The surface this binder covers on its target, a bacterial DUF4625 domain-containing protein, is a set of strands rich in polar side chains, flanked by loops and a leucine-rich helix. The binder is an 88-residue minibinder.

Target sequence: MIRVANKAVFSLLALLSLAACSGENEEEKDMEKPVITDAGITANPIDCQVYRRGDVIPFQYVFQDNKALGSYNIEIHNNFDHHTHGTSATDCPLDAKKAPVKAWVYNQDFSIPAGTKTFTGRQDIRIPADIDAGDYHFMIRLTDATGWQELKAMSIKIVE

Starting binder sequence: MKIIKTKDVTFYEQDGNHYLHLVPEDKEIDMGISIFKDEETGLYKVYLDYFEEDFKTLILTKEEAKELAKEVLENPKIFKELKKIMKQ

A model of the two together, with the target as the first chain:
Amino acid sequence: MIRVANKAVFSLLALLSLAACSGENEEEKDMEKPVITDAGITANPIDCQVYRRGDVIPFQYVFQDNKALGSYNIEIHNNFDHHTHGTSATDCPLDAKKAPVKAWVYNQDFSIPAGTKTFTGRQDIRIPADIDAGDYHFMIRLTDATGWQELKAMSIKIVE
Amino acid sequence: MKIIKTKDVTFYEQDGNHYLHLVPEDKEIDMGISIFKDEETGLYKVYLDYFEEDFKTLILTKEEAKELAKEVLENPKIFKELKKIMKQ
């Protein structure tokens, strides 16, 4: 059965390679990835931030790129099993492991106006009142206009 | 929302939001991969959740994203090749 799997892998890889090459001319673009920072603001969340169910997360971060920004994504998922994405937030105190019953998942993309080099992303994110309390990962994914990405991951805690 | 969990992969699916989140607890799979629908374009963005290298986001059609999600679940070797493709 390895022949079938290898054929499928080859076909998918060819398709993905074509999509990457047909997007933009990578040889002519700036190789600098965008930056996620807190310049001139009080960032939210910060690592180990605590919220309550029903709270509004007053998200804000500053995004910067030497050419042009594209979009950002905010994604929140549970960490009740204490997994890691290679995050820097391993020092936060975590609750005991548990199985999720109604874990919260949040995932939204946001556009940044074309030609923007510095942008303050602000979003009021309501935490539902009826989701599992516990430890969560807060993921910020930033993409510049040429497709380079930057990732910031934090641990947060949602309490009762 | 539809949640599929294996030893190494958690997959979330809901109408209009397709999401693949790989938990890297297998030493052969050393990164996360996330596939999100961009509601403005109807296309899908692929991120590698791996902090030690720089990657470029892929933009896929819905059918390409479904095929990638299927391959990730069925064939862990694709992570190494995907990493190479996105590391330009």

Each candidate is compared with its parent, the best design so far. All structures and binding effects here are computed, not measured, and may be mistaken.

## Candidate 1: three strands

F36R, D49F and L60V come together. Binder Phe36 rests on target Asn73, Asn107 and Arg141, binder Asp49 forms a salt bridge with that arginine, and binder Leu60 grazes target Leu16. Does binding go down?

Yes, the predicted drop is large, and the parent stays. No reliable bound structure emerges. Plausibly, target Arg141 suffers from losing a negative partner while gaining a positive neighbour.

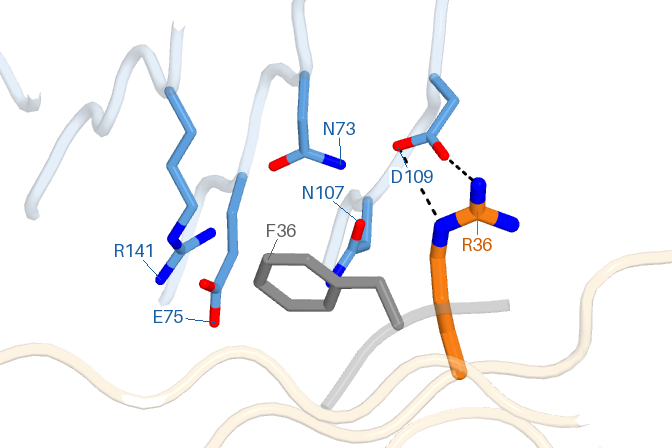
F36R near target Asn73, Asn107 and Arg141, with the old side chain gray, the new one orange and target residues blue. Only one of the repeated predictions is pictured each time, with dashes for its possible hydrogen bonds; a bond that most other predictions lack is treated as absent in the text.

## Candidate 2: positions 19 and 54

Binder Tyr19 lies against target Glu75, and binder Asp54 pairs with target Lys33. Which binds more strongly, the Y19F and D54S candidate or its parent?

The candidate is predicted to be stronger and becomes the parent. Binder Phe19 has no lasting contact, while Ser54 still touches target Lys33 and hydrogen-bonds to the backbone of target Gln149. That bond may be worth more than the salt bridge, though neither edit is tested alone.

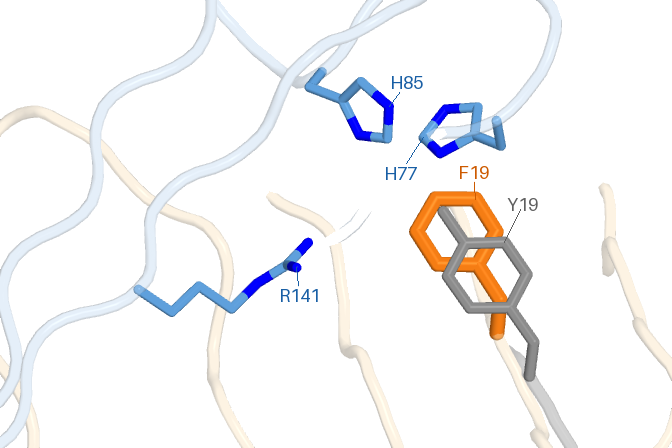
Y19F near target His77, His85 and Arg141, with the old binder laid onto the new pose.

## Candidate 3: two histidines

K45H replaces the salt-bridge partner of target Asp109, and F51H changes a loop residue nestled against target His85, Ser88, Leu151, Lys152 and Ala153. Is this a stronger binder or a weaker one?

A weaker one, by prediction, so both edits are dropped. Binder His45 makes no stable contact, and His51 only skims its patch. The smaller, more polar ring probably covers target Leu151 and Ala153 less well.

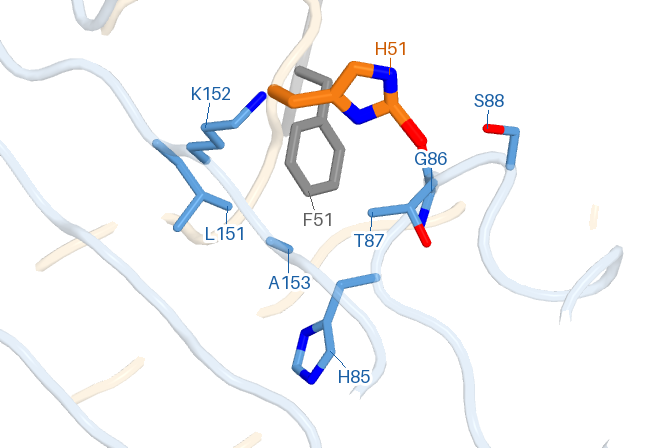
F51H beside target His85, Ser88, Leu151 and Ala153.

## Candidate 4: three charges

Consider D30N, E67V and K87Q. Binder Asp30 brushes target Gly86 and Thr87, binder Glu67 has no regular partner, and binder Lys87 brushes target Met31 and Trp148. Would binding be any different?

Yes, it is modelled as weaker, and the parent stands. Binder Val67, on the first helix, reaches target Ala8 and Val9, while binder Ile85 leaves target Leu13. The other two edits leave their contacts unchanged, and no clear cause emerges.

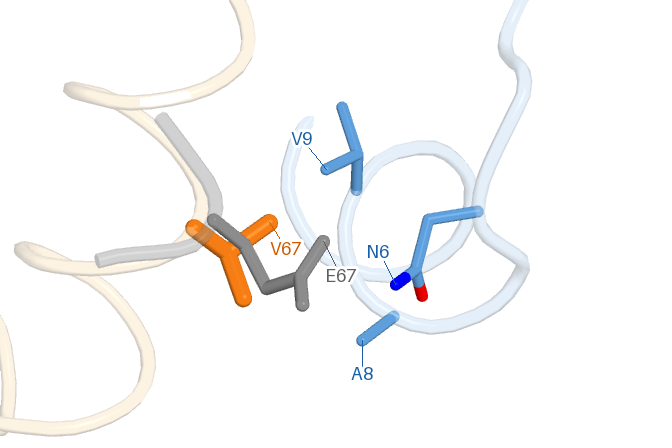
E67V with target Asn6, Ala8 and Val9.

## Candidate 5: proline and glycine

F51P removes the ring lying on target His85 and Leu151, and S54G removes the serine that meets target Lys33 and Gln149. Before we order this pair, does it hurt binding?

Yes, predicted binding suffers, so neither is kept. The binder shifts, with Pro51 touching target Gly86 and binder Gly54 making only glancing contacts. The lost hydrogen bond and altered loop flexibility may both contribute.

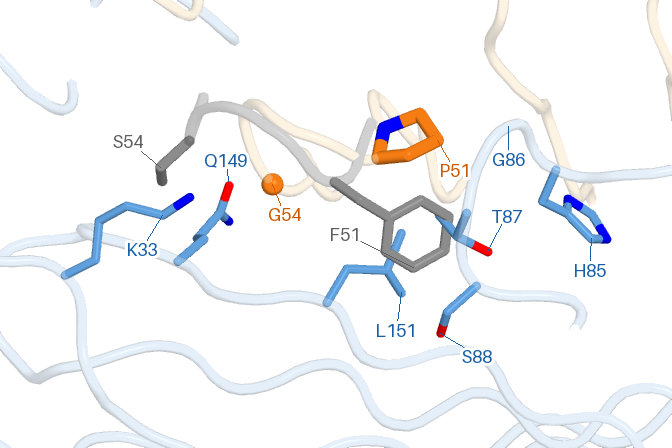
F51P and S54G among target Lys33, Gly86, Gln149 and Leu151.

## Candidate 6: two asparagines and a proline

Now F51P takes the same ring away alongside F36N and D38N. Binder Phe36 covers target Asn73, Glu75, Asn107 and Arg141, and binder Asp38 sits near the like charge of target Asp109. Does binding fall?

No, it is computed to stay about level, and the parent is retained. Binder Asn36 hydrogen-bonds to target Asn107, binder Pro51 meets target Gly86 and Leu151, and binder Asn38 holds no contact. The new bond and reduced repulsion may offset the lost rings.

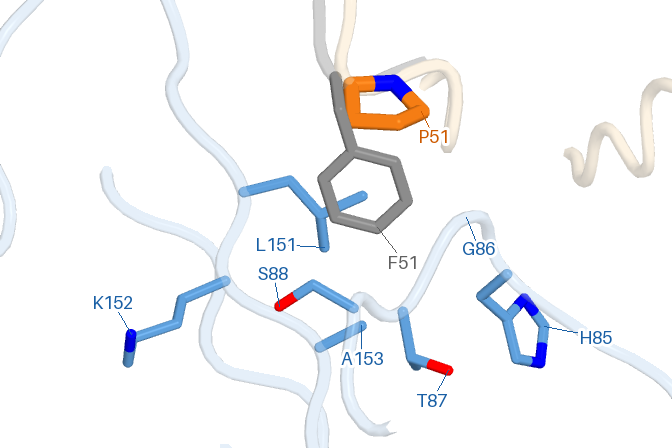
F51P near target His85, Gly86 and Leu151.

## Candidate 7: serine and leucine

K45S and F51L again replace the lysine paired with target Asp109 and the ring spanning target His85 and Leu151. Which ranks higher, candidate or parent?

The parent is predicted to bind more strongly, and it stays. In a shifted pose, binder Ser45 finds no partner and Leu51 touches only target Leu151. Leucine is hydrophobic too, but perhaps too small to span the patch; the lysine's share is unresolved.

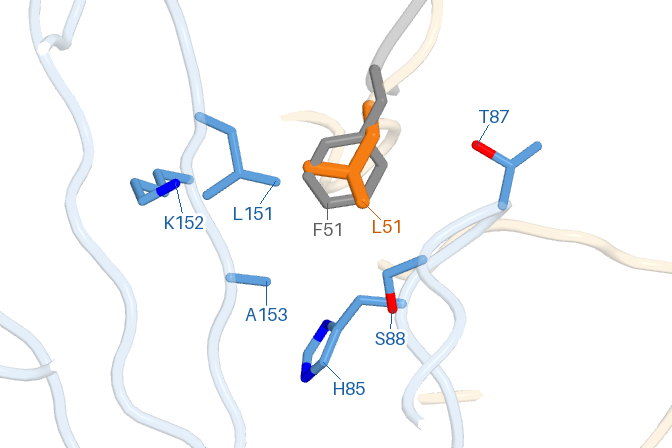
F51L beside target His85, Leu151 and Ala153.

## Candidate 8: positions 3 and 40

I3V trims a first-strand residue that grazes target Asp81, and E40H changes a loop residue with no persistent contact in the parent. Stronger or weaker?

Stronger, as modelled, and this becomes the parent. Binder Val3 loses that faint contact, and His40 brushes target Asp109. Hydrogen bonds appear from binder Asp30 to the target's Gly86 backbone and from binder Lys45 to target Ser71. Removing a negative charge near target Asp109 may help.

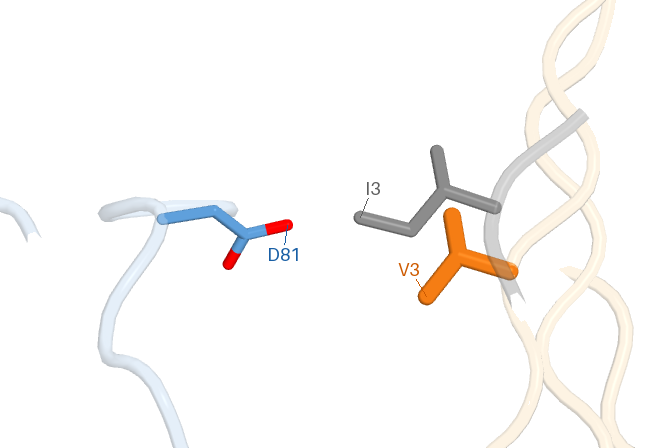
I3V with target Asp81.

## Candidate 9: positions 56 and 81

K56L replaces a loop lysine lying along target Thr146, Gly147 and Trp148, while E81D shortens a helix residue with no regular contact. Would these change binding?

Yes, it is expected to be far weaker, and both are discarded. The binder cannot be placed with confidence. Its position at the interface makes Lys56 the likelier cause, although aspartate also tends to destabilize helices.

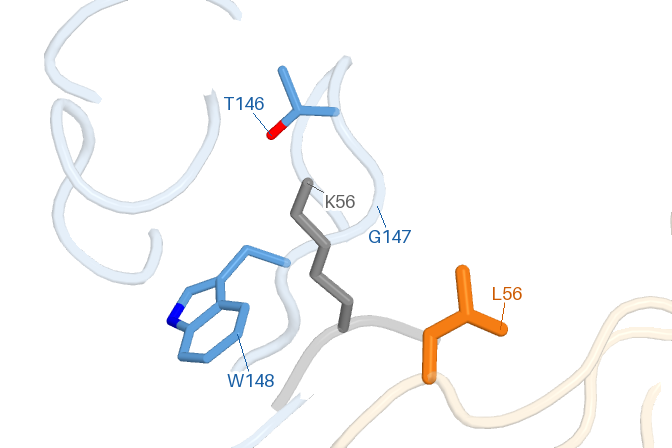
K56L beside target Thr146, Gly147 and Trp148.

## Candidate 10: two asparagines and an aspartate

F36N and D38N again replace the ring over target Arg141 and the acid near target Asp109, now with N75D in a loop without stable target contact. If we order this set, does binding suffer?

Yes, the prediction is weaker, so the parent remains. Binder Asn36 again bonds to target Asn107, while binder Asn38 and Asp75 have no partners. Lost aromatic packing may matter, but candidate 6 tolerates it, so the accompanying edits or the different parent probably count too.

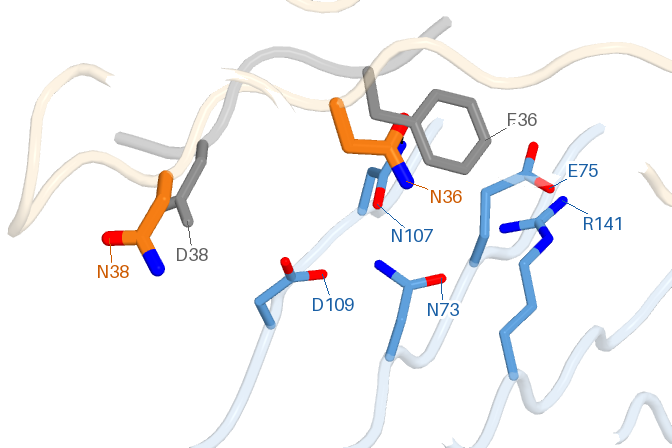
F36N and D38N near target Asn107, Asp109 and Arg141.

## Candidate 11: positions 11, 16 and 86

F11Y and G16D change residues without lasting contacts, and M86V changes a second-helix residue that skims target Trp148. Does binding go down?

No, predicted binding rises greatly, giving a new parent. The pose shifts, and binder Val86 settles against target Ala20 while its backbone hydrogen-bonds to target Lys29. Binder Phe19 now reaches target Val105 and Asn107. The compact valine may allow a closer fit, but the credit belongs to the trio.

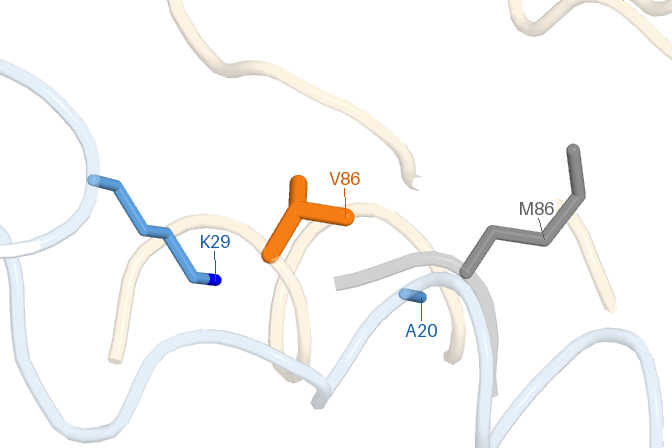
M86V near target Ala20 and Lys29, with the old binder laid onto the new pose.

## Candidate 12: positions 14 and 55

Binder Gln14 touches target Val105. Binder Phe55 rests on target Leu16, Ala19 and Ala20 and pairs backbones with target Gln149. How does Q14F with F55D rank against the parent?

The parent is far stronger by prediction and is kept. The candidate has no dependable pose, but a charge placed against that hydrophobic helix face is probably costly.

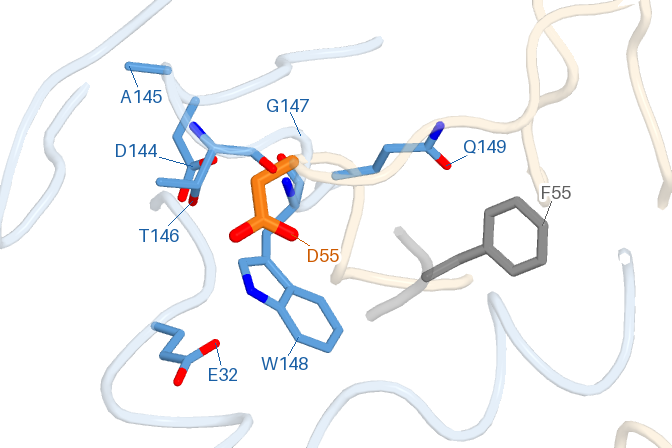
F55D near target Trp148 and Gln149, with the candidate laid onto the parent's pose.

## Candidate 13: serine and threonine

Y47S removes a fifth-strand ring lying on target Arg141, and Q88T changes the binder's terminal residue, which grazes target Glu26 and Lys29. Is the result stronger or weaker?

Much weaker, as computed, so neither carries forward. Binder Ser47 hydrogen-bonds to target Gln149, and binder Thr88 skims target Cys21 and Glu26. A small polar side chain apparently cannot replace the ring's cover over the arginine.

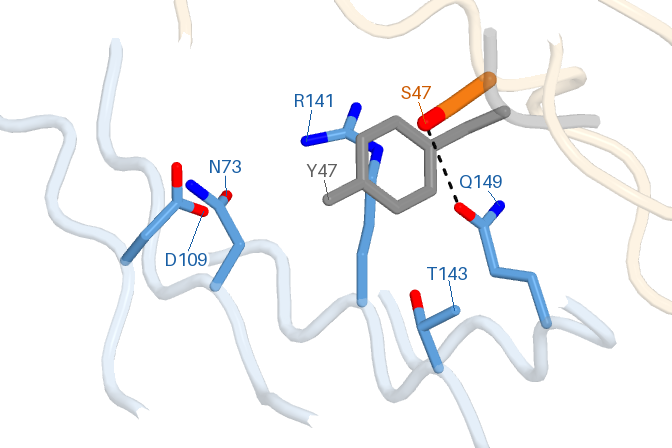
Y47S among target Arg141, Thr143 and Gln149.

## Candidate 14: the first helix

L68S changes a leucine that meets target Leu12, and E74P changes a residue with no regular partner. Would the binder hold on any differently?

Yes, far more weakly in the prediction, and the parent stays. Binder Ser68 still touches target Leu12 and binder Pro74 gains no contact, while binder Lys45 loses target Thr143. Serine offers less hydrophobic surface, and proline may distort the helix.

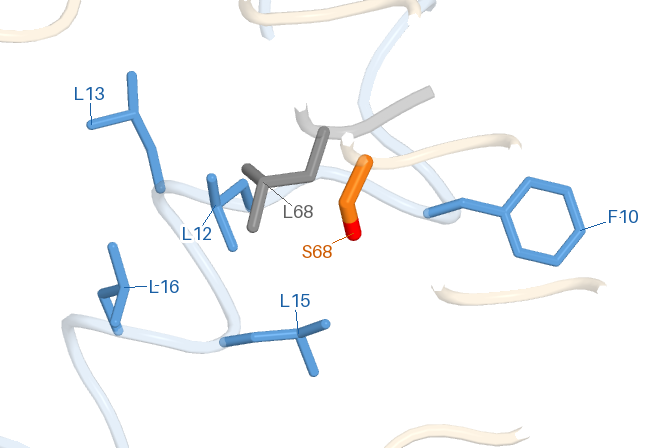
L68S near target Leu12, Leu13 and Leu16.

## Candidate 15: positions 36 and 49

F36Y adds a hydroxyl to the ring covering target Asn73, Glu75, Asn107 and Arg141, and D49L replaces that arginine's salt-bridge partner. Before these go on the order sheet, do they hurt?

Yes, predicted binding suffers badly, with no trustworthy pose, and both are dropped. As in candidate 1, leaving target Arg141 unpaired is a likely cause, though binder position 36 changes both times.

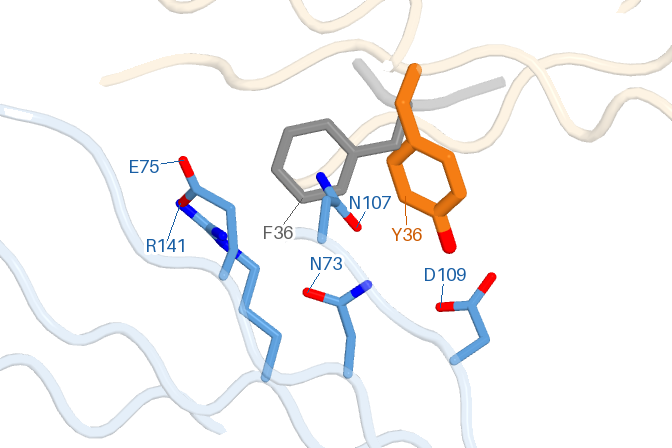
F36Y near target Asn73, Asn107 and Arg141, with the candidate laid onto the parent's pose.

## What the target wants

Candidate 11 is the best overall, predicted to bind far better than the start. It carries I3V, F11Y, G16D, Y19F, E40H, D54S and M86V.

Its sequence: MKVIKTKDVTYYEQDDNHFLHLVPEDKEIDMGISIFKDEHTGLYKVYLDYFEESFKTLILTKEEAKELAKEVLENPKIFKELKKIVKQ

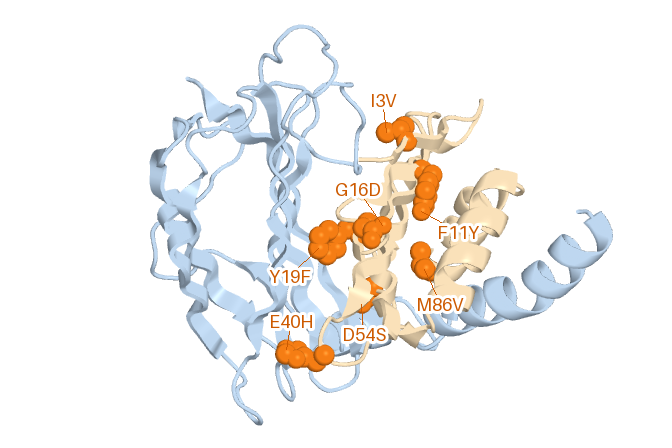
The whole final complex, target pale blue and binder pale orange, with side chains that differ from the start as orange spheres.

Around target Arg141, the predictions favor an acid at binder position 49 and rings at 47 and, less strictly, 36. Along target Gly147 to Gln149, they favor backbone pairing by a binder loop with serine at 54, phenylalanine at 55 and lysine at 56. Against the target's leucine-rich helix they favor hydrophobic side chains, including binder Phe55, Leu68 and a compact Val86. Phenylalanine is generally preferred at binder position 51, although proline is tolerated in one combination.

The predictions argue against hydrophobic replacements for binder Asp49 or Lys56, a negative charge at 55, serine at 47 or 68, and proline at 74. Because every candidate combines edits, each preference for a single position remains an inference.